Biochemist: The target is N-acetyl-S-hydroxy-L-cysteine reductase from Bacillales: MSDVVNIVVWSKKGCSYCEEVKNYLNEKGFPFQNIDVSEKEKLRDILQVKYGVRHVPVVEIGRGNQYQGITEIGIEHLDLALANHAQIKEAKR

The starting design is a 65-residue minibinder: SKKTVTAEVIKEEGGYAIKVTIIVEDDGEKKEFQIYLPFQPKNAKQEKMIRELAKELKEYFEENQ

Predicted starting complex, target first:
Amino acid sequence: MSDVVNIVVWSKKGCSYCEEVKNYLNEKGFPFQNIDVSEKEKLRDILQVKYGVRHVPVVEIGRGNQYQGITEIGIEHLDLALANHAQIKEAKR
Amino acid sequence: SKKTVTAEVIKEEGGYAIKVTIIVEDDGEKKEFQIYLPFQPKNAKQEKMIRELAKELKEYFEENQ
């Protein structure tokens, strides 16, 4: 089982907060997969079912079959979640 | 280089997940990326949507050049 943290960013074109999230992840050196809902609005149904929201950005952070969704506005929420995932990896070894 | 995208609908206790697997093979080196998206459809309509959503995700990542 992979020990690598997977990050998914849900975004759209013209979203400055989405770009702030992506810039932050890049600055911290965390690779991520981007899902741009601008060309496939149907994909927002996933966010609505999972989190009850249709807005972006939403950041999903996971390892293996365990994922958490950060739907709150503010880099501090993302920063805390990333620190927890990194700390769990280091604490195991 | 070769890129393979699969999107599986996985039934779980209390819900479903869409697992997207992206395999990139370049000069015999294989890299695998996985996205696991658990969710709980609340009715039969949303349950039918899962397969559509998995297909949309597969197509999205296939089109990501």

Where does it sit?

Structural biologist: Its third strand and its helix lie against the target's strand residues Asn6, Gln33 to Asp36 and Tyr67, and a helical stretch from Lys42 to Lys50. All structures and outcomes here are predicted, not measured.

Biochemist: Binder Lys3 has no stable contact, while Leu53 touches target Lys42, Asp45 and Ile46. Do K3P and L53F leave the target bound more firmly?

Structural biologist: Yes, more firmly by prediction, so this variant becomes the incumbent, the design to build on. Phe53 trades target Lys42 for Val49, and Pro3 touches nothing. The ring probably covers the hydrophobic patch better, though the pairing obscures the credit.

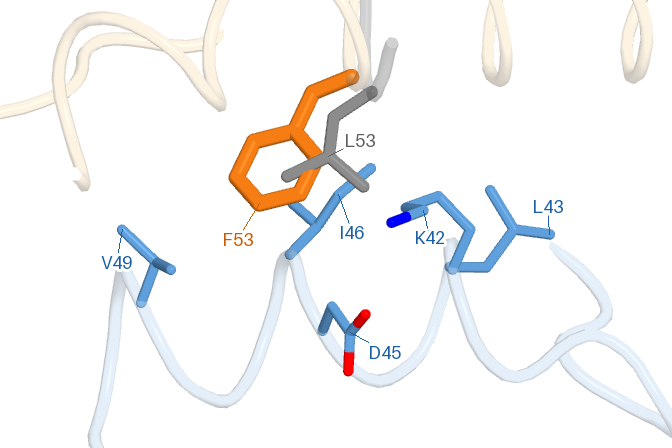
L53F, old side chain gray and new orange, with target Lys42, Leu43, Asp45, Ile46 and Val49 in blue. Here and below, any dashes link polar atoms that lie close in one sampled model; the text goes by what most predictions agree on, which may be fewer bonds.

Biochemist: Binder Thr21 is off the interface, and Gln46 rests on target Val49. Do T21I and Q46E bring stronger binding?

Structural biologist: No, predicted binding matches the incumbent, which stays. Ile21 makes no contact and Glu46 still meets target Val49, suggesting that this contact tolerates a charge.

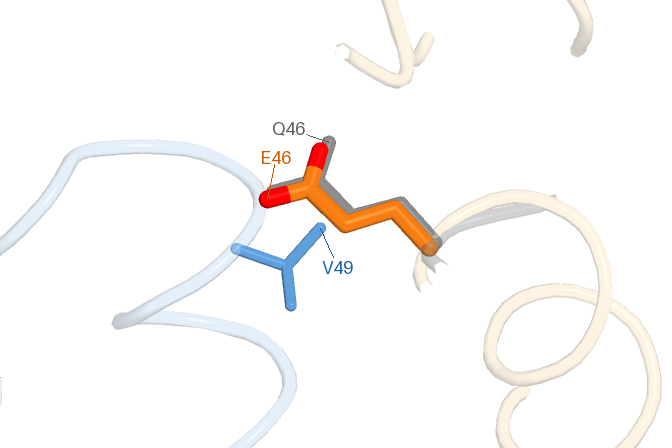
Q46E beside target Val49.

Biochemist: Binder Gln46 touches target Val49, and Phe53 covers target Asp45, Ile46 and Val49. Would you keep or drop Q46E with F53Q?

Structural biologist: Drop it; modelled binding suffers. Gln53 retains only target Ile46. Since Q46E was tolerated earlier, losing the ring is the likelier cause.

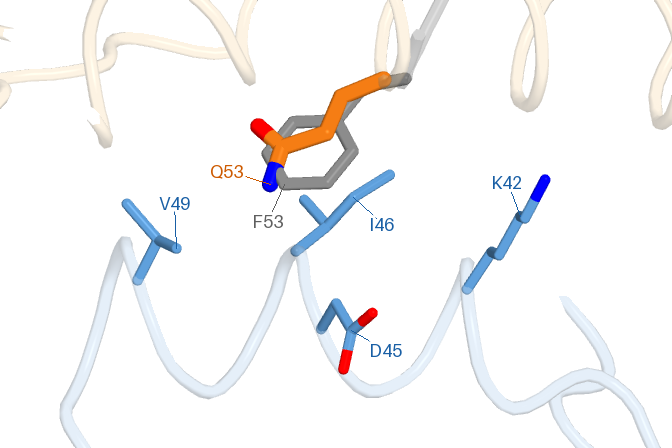
F53Q with target Lys42, Asp45, Ile46 and Val49.

Biochemist: Binder Gly14 has no lasting contact; Pro38 touches target Tyr67 and bonds through its backbone to target Lys50. Say what G14N and P38T do.

Structural biologist: They tighten the predicted interaction, and both carry forward. Thr38 leaves target Tyr67 but adds a second hydrogen bond to Lys50. That plausibly explains the gain, though Asn14, which contacts nothing, could contribute.

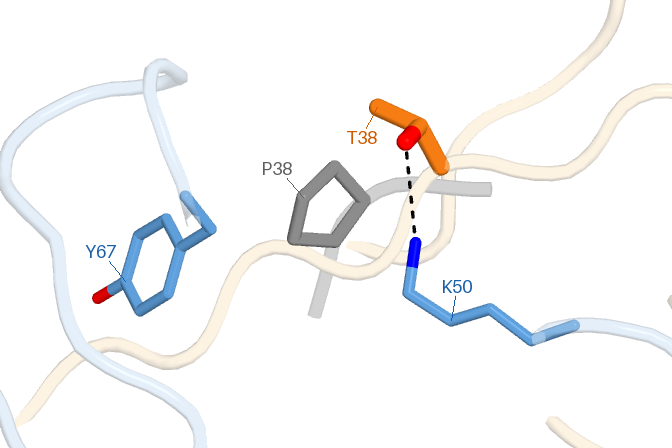
P38T with target Lys50 and Tyr67.

Biochemist: Binder Ile22 and Ile35 both touch target Gln33, the latter also Val8. With only I22R and I35D, would binding remain the same?

Structural biologist: No, it is expected to decrease. Arg22 hydrogen-bonds to target Gln33, but Asp35 only grazes the surface, and binder Gln34 loses its backbone bonds to target Asn6 and Tyr67. A carboxylate near nonpolar Val8 may unsettle the strand pairing.

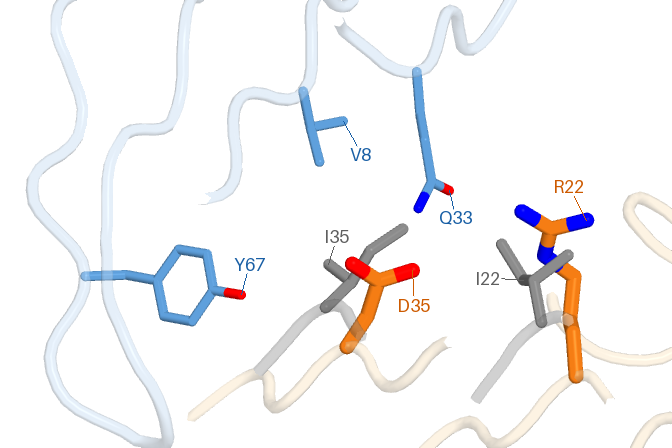
I35D and I22R with target Val8, Gln33 and Tyr67.

Biochemist: Binder Ile35 meets target Val8 and Gln33. Binder Tyr60 bonds to the backbone of target Asn34 and Asp36 and lies against the target's Ile35 and Leu43. Do I35M and Y60K hold the target more firmly?

Structural biologist: No, far less firmly in the prediction, which finds no reliable placement. Losing the tyrosine's ring and hydroxyl is my suspicion, but neither change is isolated.

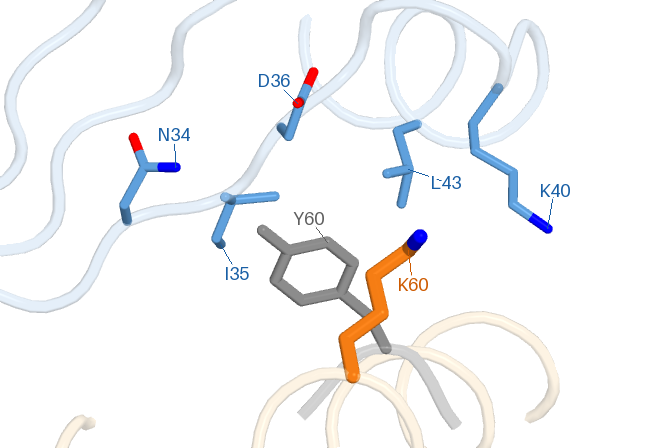
Y60K with target Asn34, Ile35, Asp36, Lys40 and Leu43.

Biochemist: Binder Phe53 spans target Asp45, Ile46 and Val49. Does F53I strengthen binding?

Structural biologist: No, computed binding weakens sharply. Ile53 reaches only target Ile46, and binder Gln34 loses both backbone bonds. Hydrophobicity alone seems insufficient without the ring's breadth.

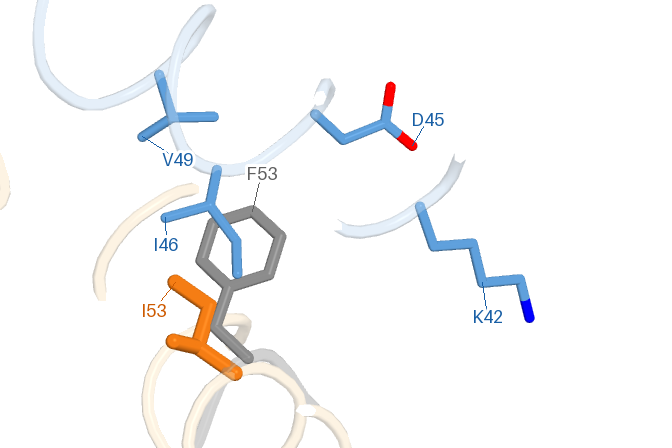
F53I with target Lys42, Asp45, Ile46 and Val49.

Biochemist: Binder Thr38 bonds twice to target Lys50, and Phe53 covers that same helical patch. Keep or drop T38Q with F53M?

Structural biologist: Drop it; predicted binding suffers. Gln38 keeps only the backbone bond, and Met53 holds target Ile46 and Val49 but misses Asp45. Either loss could matter.

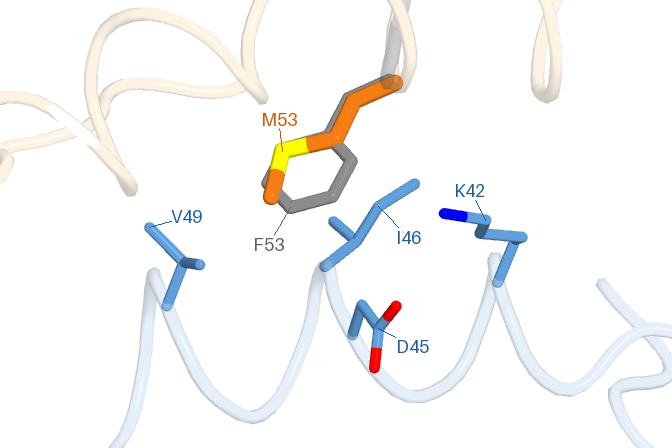
F53M with target Lys42, Asp45, Ile46 and Val49.

Biochemist: Binder Tyr36 lies on target Asn65 and Tyr67, and Gln46 on target Val49. What do Y36F and Q46R do?

Structural biologist: Nothing notable; the modelled interaction holds, and the incumbent stays. Phe36 keeps both contacts, so the hydroxyl looks dispensable. Arg46 leaves target Val49, which binder Asn43 now touches.

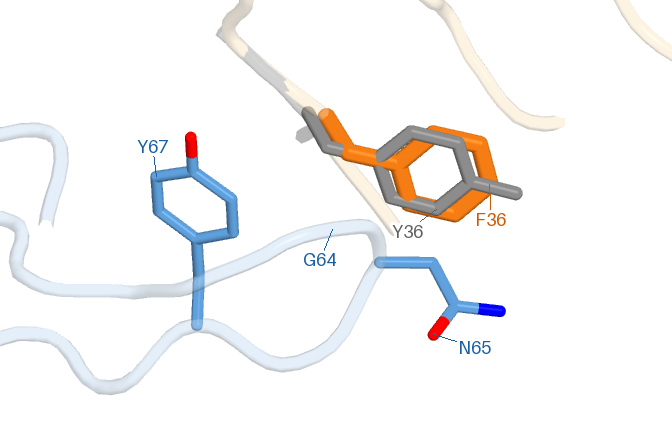
Y36F with target Gly64, Asn65 and Tyr67.

Biochemist: Binder Phe61 sits against target Gln33 and Ile35. If F61T were the only difference, would binding remain the same?

Structural biologist: No, it is predicted to fall steeply, with no dependable docking arrangement. Threonine is probably too small and polar to replace the ring.

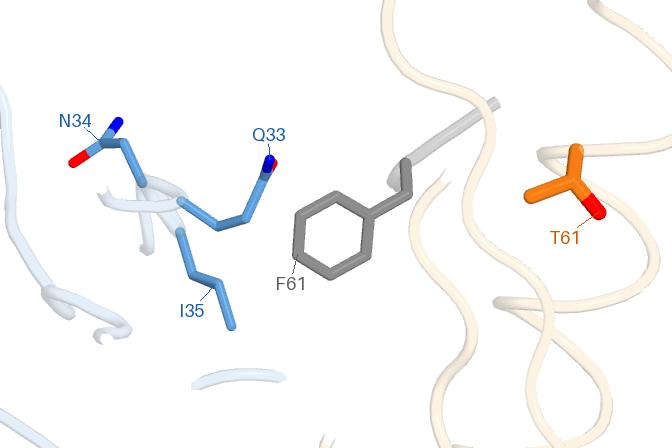
F61T laid onto the earlier design's pose, with target Gln33, Asn34 and Ile35.

Biochemist: Binder Glu56 touches target Lys42 and Leu43, while Tyr60 grips target Asn34 to Asp36. Do E56Q and Y60K give a firmer hold?

Structural biologist: No, a far weaker one by prediction, and the binder's position is uncertain. Both Y60K variants fare badly with different companions, which points toward the tyrosine.

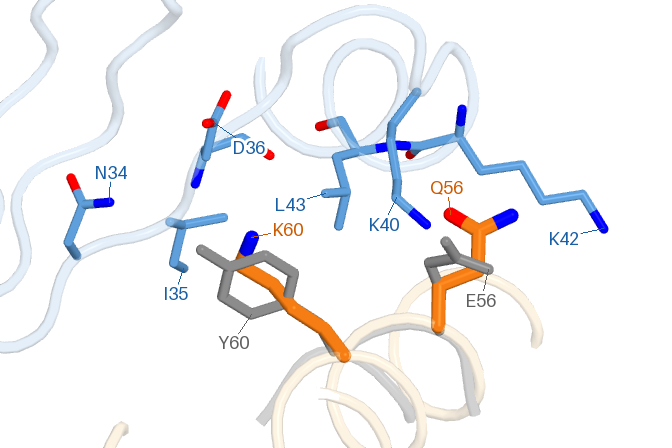
Y60K and E56Q laid onto the earlier design's pose, with target Asn34, Ile35, Asp36, Lys40, Lys42 and Leu43.

Biochemist: Binder Tyr60 and Phe61 together cover target Gln33 to Asp36. Do Y60V and F61Y bring stronger binding?

Structural biologist: No, computed binding weakens. Val60 touches only target Leu43, and Tyr61 only target Ile35. Valine cannot supply the hydroxyl's bonds to the target backbone, a likely part of the cost.

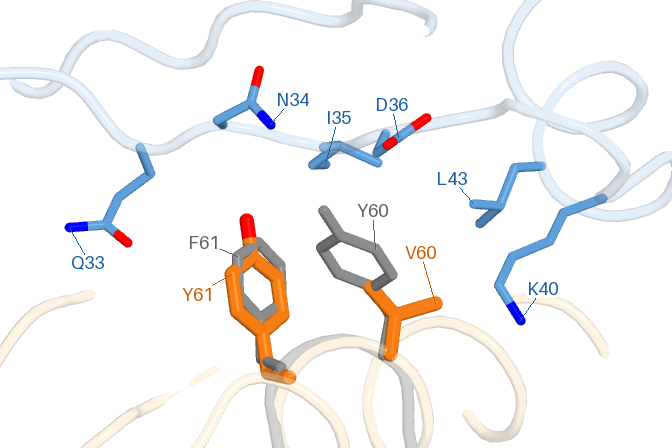
Y60V and F61Y with target Gln33 to Asp36, Lys40 and Leu43.

Biochemist: Binder Ile35 contacts target Val8 and Gln33. Would you keep the I35Y variant?

Structural biologist: Keep it; predicted binding improves, making it the incumbent. Tyr35 nestles against target Val8, Glu60 and Tyr67 and hydrogen-bonds to Trp10 and Glu60. A ring with a polar tip appears to suit this mixed surface.

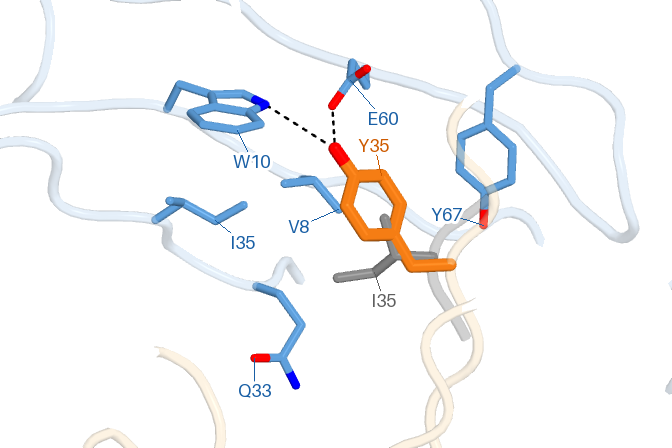
I35Y with target Val8, Trp10, Gln33, Ile35, Glu60 and Tyr67.

Biochemist: Binder Phe39 covers target Ile46, Val49 and Lys50, and Phe61 touches target Ile35. Say what F39E and F61I do.

Structural biologist: They greatly loosen the modelled interaction, leaving no trustworthy pose. Stripping two rings from largely nonpolar contacts is the probable cause, but their shares are unknown.

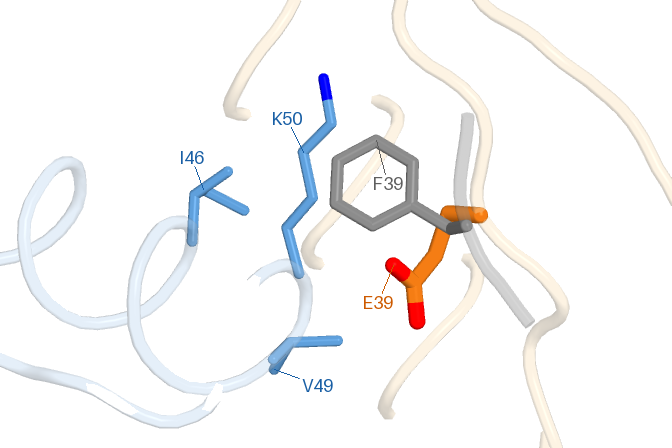
F39E with target Ile46, Val49 and Lys50.

Biochemist: Binder Thr38 makes two hydrogen bonds to target Lys50. With T38D alone, would binding remain the same?

Structural biologist: Yes, it is expected to stay about level, so Thr38 remains. Asp38 keeps the backbone bond and forms a salt bridge with that lysine, apparently an even trade.

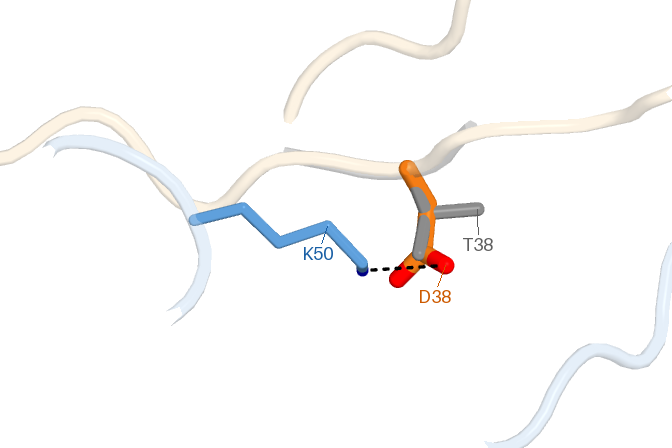
T38D beside target Lys50.

Biochemist: Binder Tyr35 bonds to target Trp10 and Glu60 and touches Val8 and Tyr67. Does Y35R leave the target bound more firmly?

Structural biologist: No, less firmly, as computed. Arg35 touches target Val8 and bonds to Gln33 without pairing with Glu60, and binder Phe33 loses its packing. A flexible cation seems a poor substitute for the ring and hydroxyl.

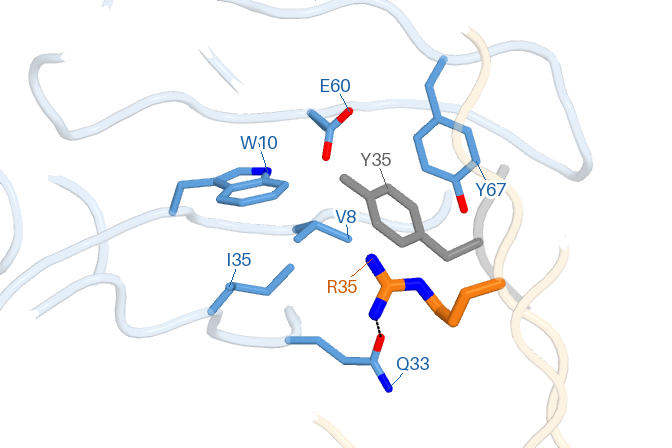
Y35R with target Val8, Trp10, Gln33, Ile35, Glu60 and Tyr67.

Biochemist: Binder Gln34 makes backbone bonds to target Asn6 and Tyr67, and Glu56 leans on target Lys42 and Leu43. Do Q34V and E56V strengthen binding?

Structural biologist: Yes, stronger binding is predicted, and both are kept. The valines retain the same contacts, while binder Tyr60 stops packing against target Asp36, so contacts don't explain the gain. Val34 may favor the strand conformation.

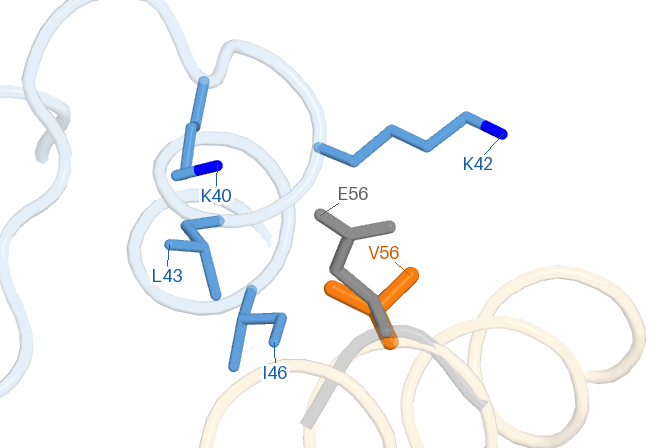
E56V with target Lys40, Lys42, Leu43 and Ile46.

Biochemist: Which design is best overall?

Structural biologist: The one carrying K3P, G14N, Q34V, I35Y, P38T, L53F and E56V, predicted to bind far better than the start: SKPTVTAEVIKEENGYAIKVTIIVEDDGEKKEFVYYLTFQPKNAKQEKMIREFAKVLKEYFEENQ

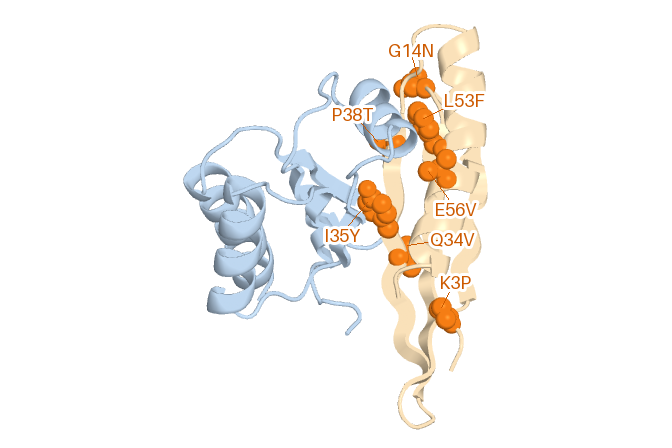
The final complex, target pale blue and binder pale orange, with side chains that differ from the start as orange spheres.

Biochemist: What does this target want from a binder?

Structural biologist: The predictions favor aromatic side chains around a strand held by backbone bonds at binder position 34. Phe53, and probably Phe39, should cover the target's Ile46 and Val49. Phe61, and probably Tyr60 with its hydroxyl, secure the target's Gln33 to Asp36 strand, while Tyr35 reaches target Trp10 and Glu60. Binder position 38 suits a short polar partner for target Lys50, threonine or aspartate. Binder positions 36, 46 and 56 look more tolerant. Avoid charged residues at binder position 35, and nonaromatic replacements at 53, 60 and 61.